The target is a DUF2283 domain-containing protein from the DPANN group of archaea, and the sequence used here may be a single domain of it. Its binding site combines several strands with a helix and nearby loops, offering hydrophobic side chains, charged groups and exposed backbone.

Target sequence: MRDFKFDYDEENDDLFIYLDGAKSKGAVEIGNFVFDFDESENLVAIEIFEASGVFSKLLAKMIELTNIKELKAEIINFRNMAAIQIKITTDSGNDTANITIPCIKEDSPALSY

The starting design, a 75-residue minibinder: GKLSEEEQLKMIKLMNDLWDKYGLKTFEELAKVLKEEYGIDVEIEYEEFKGQKYANLFLRFPNGKEMAIQIAILQ

Predicted complex (target, then binder):
Amino acid sequence: MRDFKFDYDEENDDLFIYLDGAKSKGAVEIGNFVFDFDESENLVAIEIFEASGVFSKLLAKMIELTNIKELKAEIINFRNMAAIQIKITTDSGNDTANITIPCIKEDSPALSY
Amino acid sequence: GKLSEEEQLKMIKLMNDLWDKYGLKTFEELAKVLKEEYGIDVEIEYEEFKGQKYANLFLRFPNGKEMAIQIAILQ
Repeated sequence: MRDFKFDYDEENDDLFIYLDGAKSKGAVEIGNFVFDFDESENLVAIEIFEASGVFSKLLAKMIELTNIKELKAEIINFRNMAAIQIKITTDSGNDTANITIPCIKEDSPALSY
Repeated sequence: GKLSEEEQLKMIKLMNDLWDKYGLKTFEELAKVLKEEYGIDVEIEYEEFKGQKYANLFLRFPNGKEMAIQIAILQ
């Protein structure tokens, strides 16, 4: 997993996760998520709307995003899907969320992976 | 307890391989295969956010470990 920098906007419950210095060429919006990719199609940023709700449901517990100490993420491509794994370290420990996106075999604008 | 990150990725890969192997078309079919072949209990929750549908799969393994996966559903 790669170390991402992050910015949590508590007022809007918006979590922005990014590689410092990376340039986004394009983005794919899927529901609560915006995934930014560079020219080589590497994941360089993730924005998560209503982030506290997303993580609380997936982790089956309340997560205080104001207390994030470390955030790591990676995209892994499989034949029929892409998996995005996000590891959040807070004062209360480590938690990992898995988000998967079904792949289309072609370069679809809706599924740029 | 919870599976390690590596174990969770291996499980996601297995689910993808099973999807191809059996030509699965629904998450309920996948859940049946996981139960019958691996003894894994799967709960499926469907939800929607801003028009994007998701399937949340909650897996419980025979050893008592658990994991969860949110899957975006293409429309």

None of these binders has been made or assayed, so every structure and binding effect described is a computed prediction. Each round makes substitutions in the binder and compares the result with the baseline, the best design up to that point.

Round 1 pairs Gln70Leu with Ala72Tyr and is predicted to be helpful. The starting design cannot be placed reliably on the target, but the variant can. Both positions lie in the binder's third strand. Leu70 rests against the target's Leu58 and Ile99 and forms backbone hydrogen bonds with its Asn98 and Thr100. Tyr72 also pairs with the backbone of Thr100, covers the target's Ile30, Gly31, Phe33 and Ile99, and hydrogen-bonds to the backbone of Ile30 and Asn32. The larger nonpolar surfaces probably anchor the strand pairing, though their shares cannot be separated. Both enter the baseline.

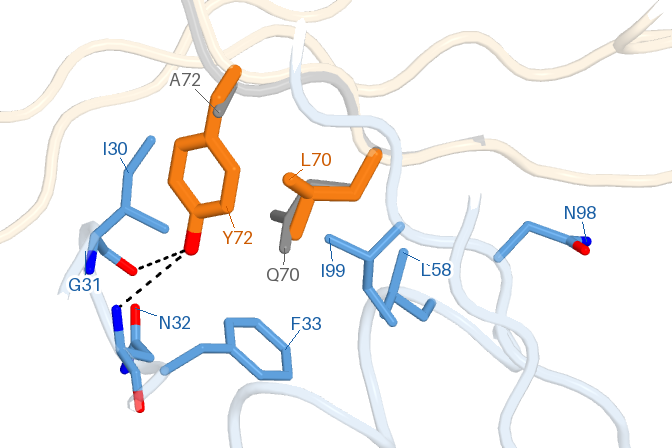
Gln70Leu and Ala72Tyr near the target's Ile30, Phe33, Leu58 and Ile99, with old side chains in gray, new ones in orange and target residues in blue. These views use one predicted model apiece and draw its polar contacts as dashes; only those that persist from model to model count as bonds in the text.

Round 2 makes Asn16Phe in the first helix, and the prediction is that it is very helpful. Asparagine contacts only the target's Met81, whereas phenylalanine also reaches Phe78 and Thr100. An aromatic ring plausibly suits this largely nonpolar patch better than a small amide. Elsewhere, the binder's Glu5 gains a hydrogen bond to the target's Thr96, its Asp17 a salt bridge with Arg79, and its Phe58 a contact with Leu58. Phe16 is carried forward.

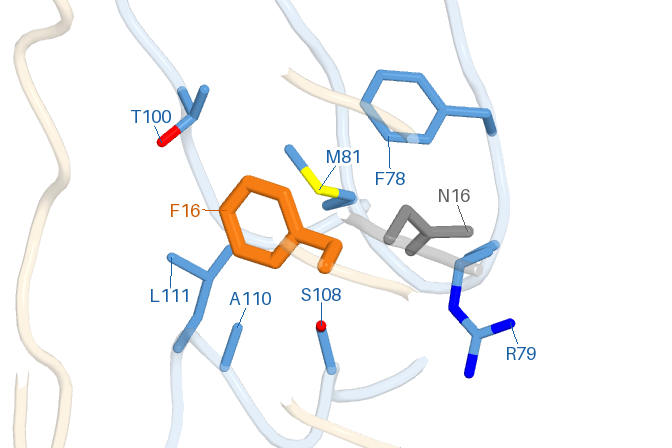
Asn16Phe with the target's Phe78, Arg79, Met81 and Thr100.

In round 3, Ile12Phe and Ile71Ala together are predicted to be very harmful. In the first helix, Ile12 lies against the target's Phe78 and Asn98, and phenylalanine exchanges the Phe78 contact for Ala83. Position 71, in the third strand, only grazes the target's Thr100 either way. The binder's Lys2 and Glu5 lose their hydrogen bonds to the target, which suggests that the bulkier ring disturbs the seating of the helix, although Ala71 may contribute. The baseline stays.

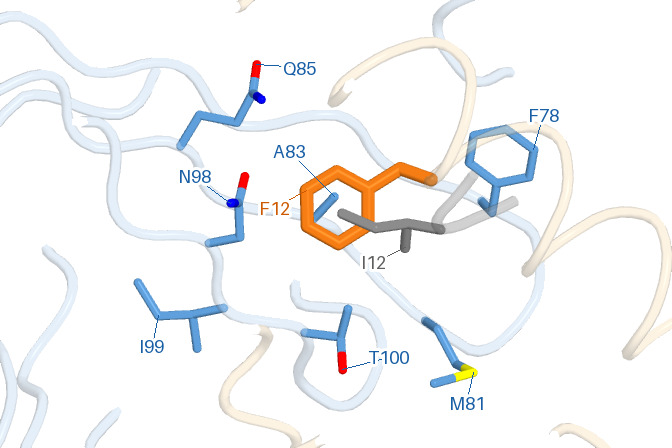
Ile12Phe with the target's Phe78, Ala83 and Asn98.

Round 4 combines Glu5Gln and Tyr72His, with a strongly harmful predicted effect. The variant has no dependable pose. In the baseline, Glu5 of the first helix forms a salt bridge with the target's Lys87 and hydrogen bonds with Thr96 and the backbone of Gln85. Glutamine removes the charge, while histidine offers a smaller, more polar ring to the target's Ile30 and Phe33. Either could be responsible, and neither is kept.

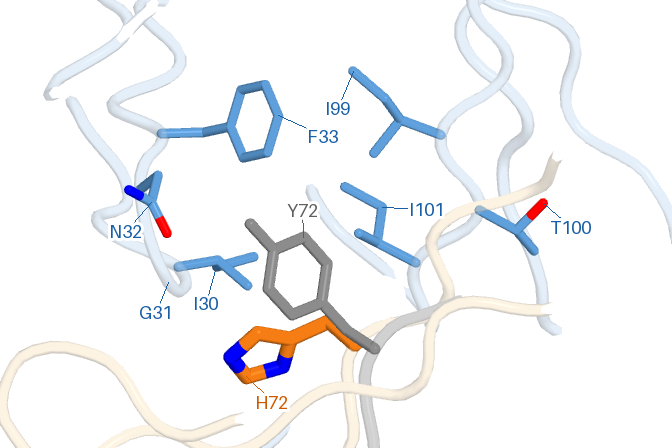
Tyr72His with the target's Ile30, Gly31, Asn32 and Phe33.

Lys2Leu and Asn56Trp, in round 5, are predicted to be very harmful. Again the binder cannot be placed with confidence. Lys2, in the opening loop, had hydrogen-bonded to the backbone of the target's Asn94, which a leucine side chain cannot do. Asn56, in the second strand, had only brushed the target's Lys57 and Leu58, and there may be no room for tryptophan. Both substitutions are discarded.

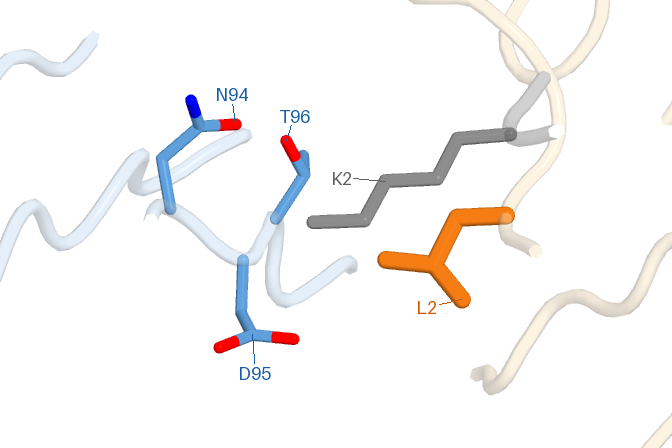
Lys2Leu, with the variant overlaid on the earlier design's pose, beside the target's Asn94, Asp95 and Thr96.

Round 6 brings Ile12Gln and Phe27His, a pair predicted to do substantial harm. Gln12 hydrogen-bonds to the target's Asn98 and Thr100 and touches Ala83, but leaves Phe78. The binder's Phe16 also loses its contact with Thr100. New hydrogen bonds may not repay the loss of hydrophobic contact, since polar groups must shed water to form them. Position 27, in the second helix, has no lasting target contact with either residue, though it could affect the binder's own fold. The baseline is unchanged.

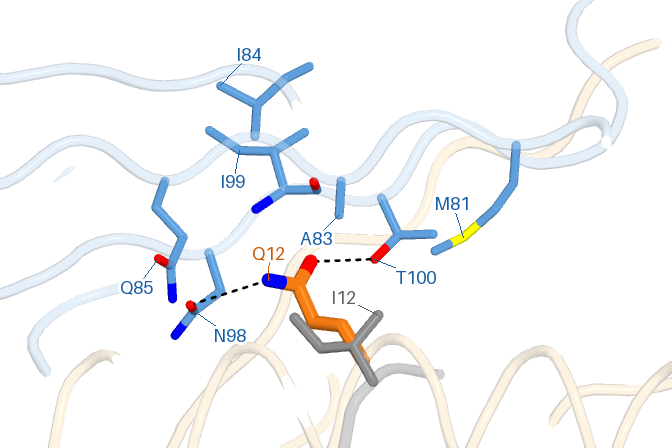
Ile12Gln with the target's Ala83, Asn98 and Thr100.

Round 7 tests Glu5Asp alone, and it is predicted to be very harmful. Aspartate keeps the salt bridge with the target's Lys87 and the hydrogen bonds to Gln85 and Thr96, but its shorter chain rests on Thr96 instead of Met1 and Lys87. Further away, the binder's Lys2 loses the target's Asn94, its Ile12 loses Phe78, and its Phe58 loses Leu58. A new salt bridge from the binder's Glu45 to the target's Lys57 does not compensate. Reach appears to matter even when charge is preserved, and Glu5 stays.

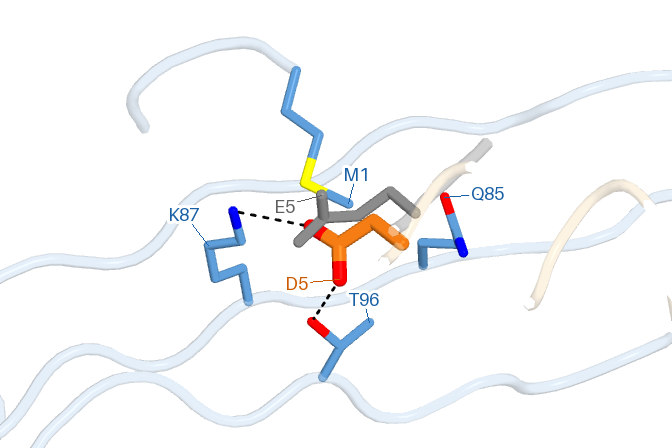
Glu5Asp with the target's Met1, Gln85, Lys87 and Thr96.

For Phe27Leu and Tyr54Gln, in round 8, the prediction is very harmful. Leu27 makes only glancing contact with the target's Leu111 and Ser112. In the second strand, Tyr54 skims the target's Asn32 and Val54, and glutamine skims only Asn32. These small differences do not explain the result. The binder's Glu5 and Tyr72 also lose hydrogen bonds to the target's Thr96 and Ile30, so the replaced rings may support the interface indirectly. The pair is dropped.

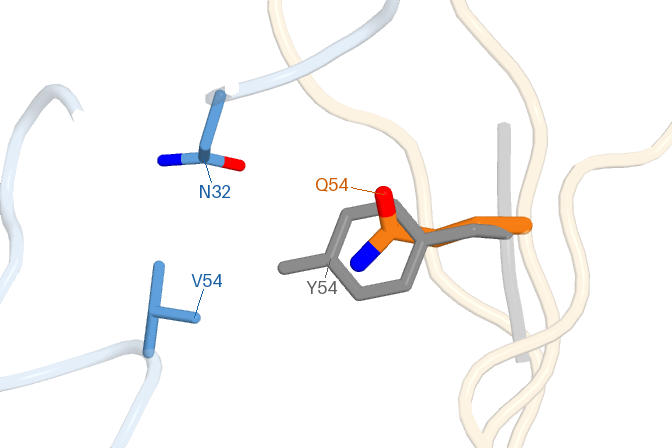
Tyr54Gln with the target's Asn32 and Val54.

Round 9 makes the single substitution Ile12Tyr, which is predicted to be highly harmful. No reliable pose remains. Phenylalanine and glutamine at this position both gave up the target's Phe78, but each came with a second substitution, whereas here position 12 alone is responsible. The space between the target's Phe78 and Asn98 seems to suit a compact, branched hydrophobic side chain. The baseline retains Ile12.

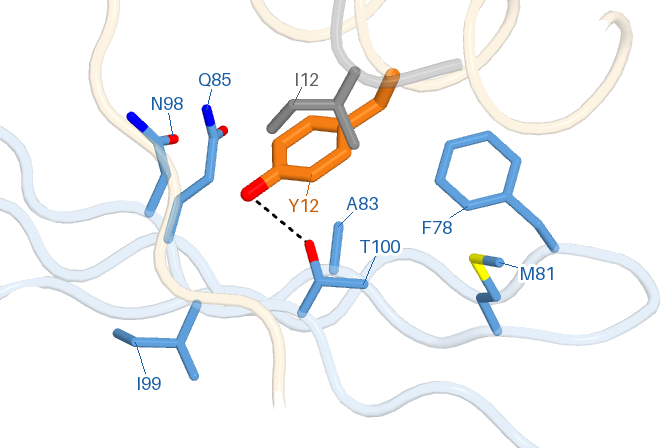
Ile12Tyr with the target's Phe78, Ala83 and Asn98.

Round 10 changes the first strand with Glu47Asp and Phe49Tyr, and these are predicted to be helpful. Asp47 preserves the salt bridge with the target's Lys57 while giving up glutamate's side-by-side contact with it. Tyr49 remains against the target's Gly31, Asn32 and Glu50 but no longer touches the target's own Phe49. A hydroxyl may suit these fairly polar surroundings, but the contacts show no clear reason for the gain. Both join the baseline.

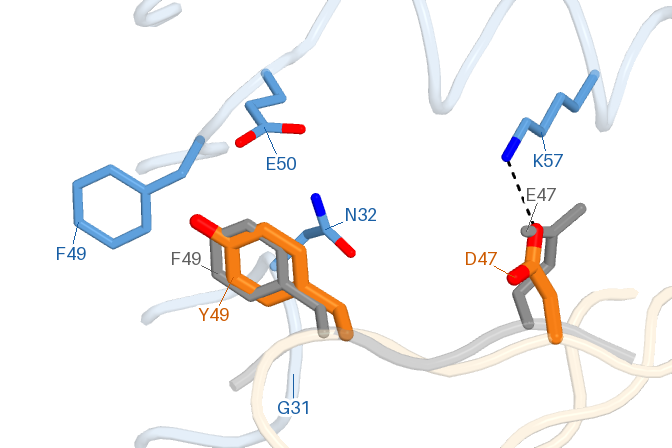
Glu47Asp and Phe49Tyr with the target's Gly31, Asn32, Phe49, Glu50 and Lys57.

In round 11, Glu5Leu and Gln8Leu are predicted to be strongly harmful. Leu5 loses the salt bridge with the target's Lys87 and the hydrogen bond to Thr96, settling against Glu74, Ile76 and Gln85. Leu8 touches the target's Asn98 but cannot hydrogen-bond to it as glutamine did. The pose shifts, and the binder's Asp17 parts from the target's Arg79. Polar contacts at this end of the first helix probably help fix its position. The baseline stands.

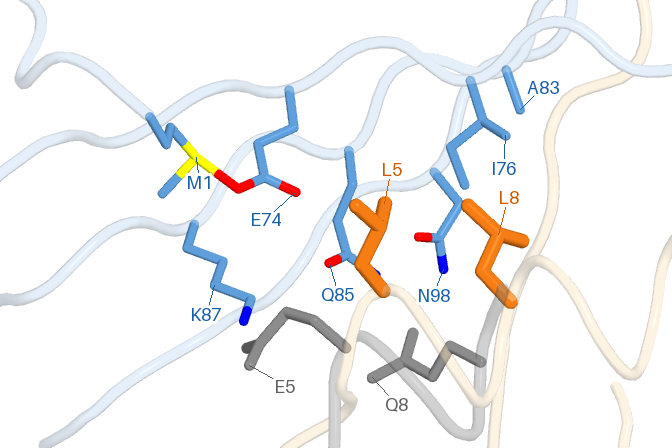
Glu5Leu and Gln8Leu with the target's Glu74, Ile76, Gln85, Lys87 and Asn98.

Round 12 puts Ala68Leu and Leu70Asn into the third strand, with a very harmful predicted outcome. Leu68 loses alanine's contact with the target's Leu58, and Asn70 loses leucine's contact with Ile99. Backbone pairing with the target's Asn98 and Thr100 survives, yet the binder shifts. Pairing alone therefore seems insufficient, with the larger residue at 68, the polar one at 70, or both fitting this hydrophobic surface poorly. Neither is adopted.

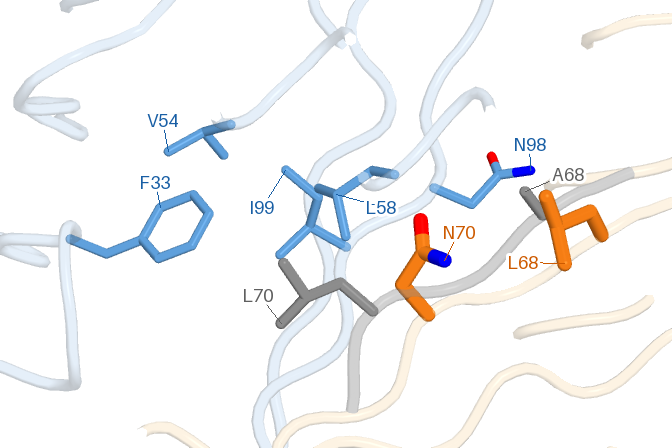
Ala68Leu and Leu70Asn with the target's Leu58, Asn98 and Ile99.

Gln52His and Tyr72Phe follow in round 13 and are predicted to be very harmful. In the second strand, His52 keeps the target's Gly31 but loses Ile30. Phe72 still lies among the target's Ile30, Phe33 and Ile99, and reaches Phe35, but it leaves Gly31 and has no hydroxyl to bond to the backbone of Ile30 and Asn32. That hydroxyl is a plausible cause, although His52 may share the cost. The baseline keeps Gln52 and Tyr72.

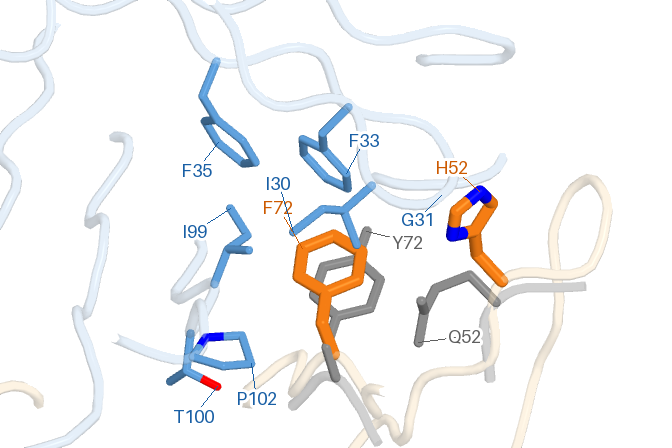
Gln52His and Tyr72Phe with the target's Ile30, Gly31, Phe33, Phe35 and Ile99.

Round 14 joins Leu9Ile with Phe58Lys, a combination predicted to be helpful. In the first helix, Ile9 keeps leucine's contact with the target's Ile76 and adds Gln85. In the second strand, Lys58 lies against the target's Ala60, whereas phenylalanine met Leu58. The binder's Ala68 also gains a backbone-to-backbone hydrogen bond with the target's Asn98. The gain may come from a closer helix fit or better strand pairing, and both substitutions pass into the baseline.

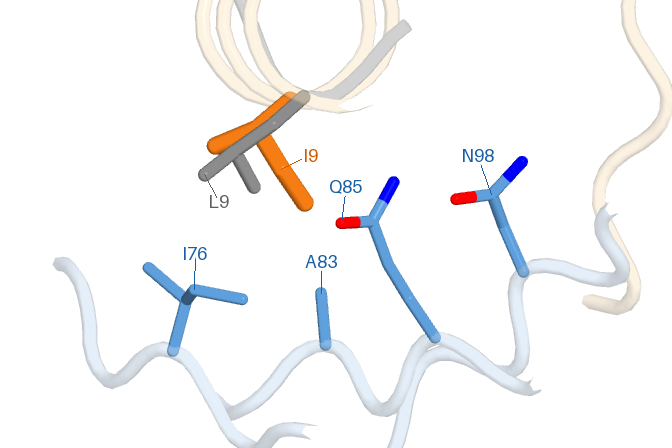
Leu9Ile with the target's Ile76, Ala83 and Gln85.

With Ile9Gln and Tyr49Val, round 15 is predicted to be harmful. Gln9 keeps both of isoleucine's contacts and adds a hydrogen bond to the target's Gln85, while the smaller Val49 no longer reaches the target's Glu50. The binder's Glu45 gains a salt bridge with the target's Lys57, but placing an amide against Ile76 or losing the tyrosine ring apparently costs more. The baseline does not change.

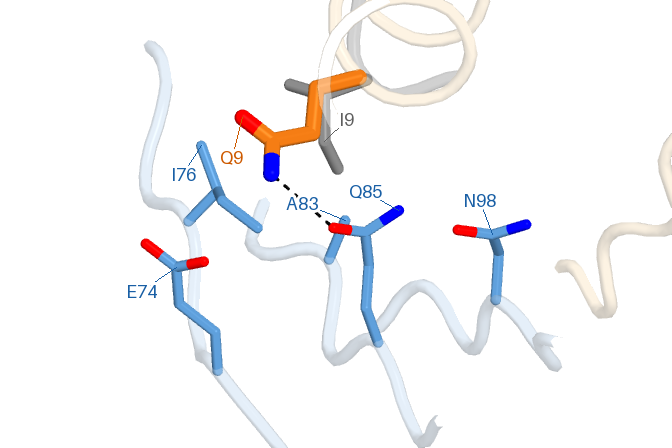
Ile9Gln with the target's Ile76, Ala83 and Gln85.

Round 16 combines Glu5Pro with the reversal Lys58Phe and is predicted to be very harmful. Pro5 retains only the backbone hydrogen bond to the target's Gln85, losing Met1, Lys87 and Thr96. Phe58 returns to the target's Leu58, while the binder's Asn56 loses that residue and its Ala68 loses the bond gained in round 14. The missing glutamate fits the earlier results at position 5, but the reversal may add to the damage. Both are rejected.

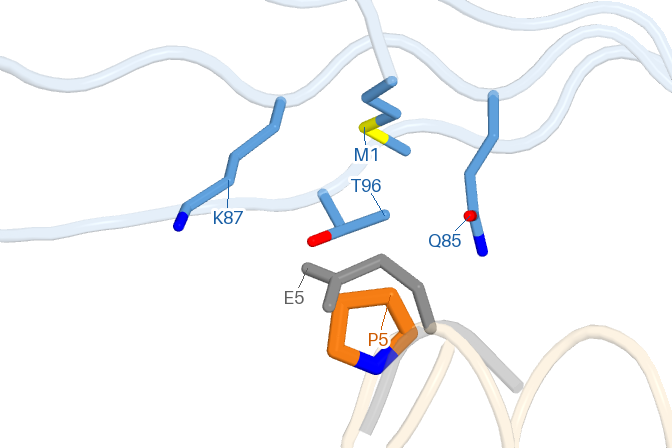
Glu5Pro with the target's Met1, Gln85, Lys87 and Thr96.

The best design overall is the baseline from round 14, carrying Leu9Ile, Asn16Phe, Glu47Asp, Phe49Tyr, Phe58Lys, Gln70Leu and Ala72Tyr. It is predicted to be far better than the start, with a confidently modelled interface.

Final sequence: GKLSEEEQIKMIKLMFDLWDKYGLKTFEELAKVLKEEYGIDVEIEYDEYKGQKYANLKLRFPNGKEMAILIYILQ

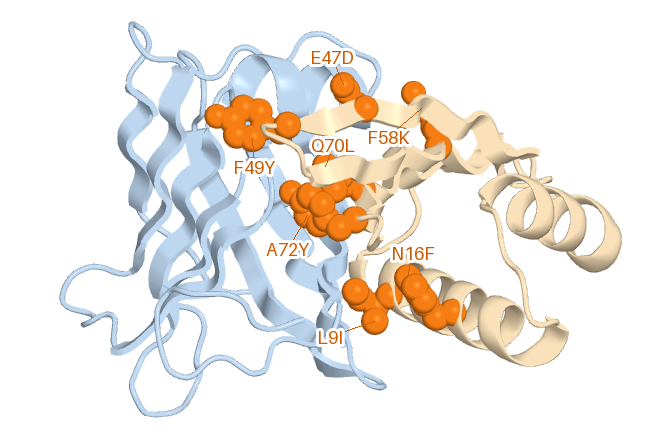
The whole final complex, with the target in pale blue, the binder in pale orange and side chains that differ from the start as orange spheres.

Against this target, the predictions favor a binder strand that pairs with the target's Asn98 and Thr100. It carries a small residue at 68, leucine at 70 against the target's Leu58 and Ile99, and tyrosine at 72 to cover Phe33 and bond to the backbone of Ile30. They also favor a helix with isoleucines at 9 and 12 and phenylalanine at 16, spanning the target's Ile76, Phe78 and Met81. Polar residues flank this patch: the binder's Glu5 reaches the target's Lys87 and Thr96, its Gln8 meets Asn98, its Lys2 meets Asn94 and Asp95, and its Asp17 and Asp20 pair with Arg79. On the other strands, the binder's Asp47 faces the target's Lys57, its Tyr49 and Gln52 lie by Gly31, and its Lys58 rests on Ala60.

The clearest things to avoid, each tested alone, are shortening the binder's Glu5 and putting tyrosine at 12. Paired substitutions also argue, less directly, against removing the charge at 5, placing polar side chains at 9, 12 or 70, losing the hydroxyl at 72, adding bulk at 56 or 68, and replacing the aromatic residues at 27 and 54.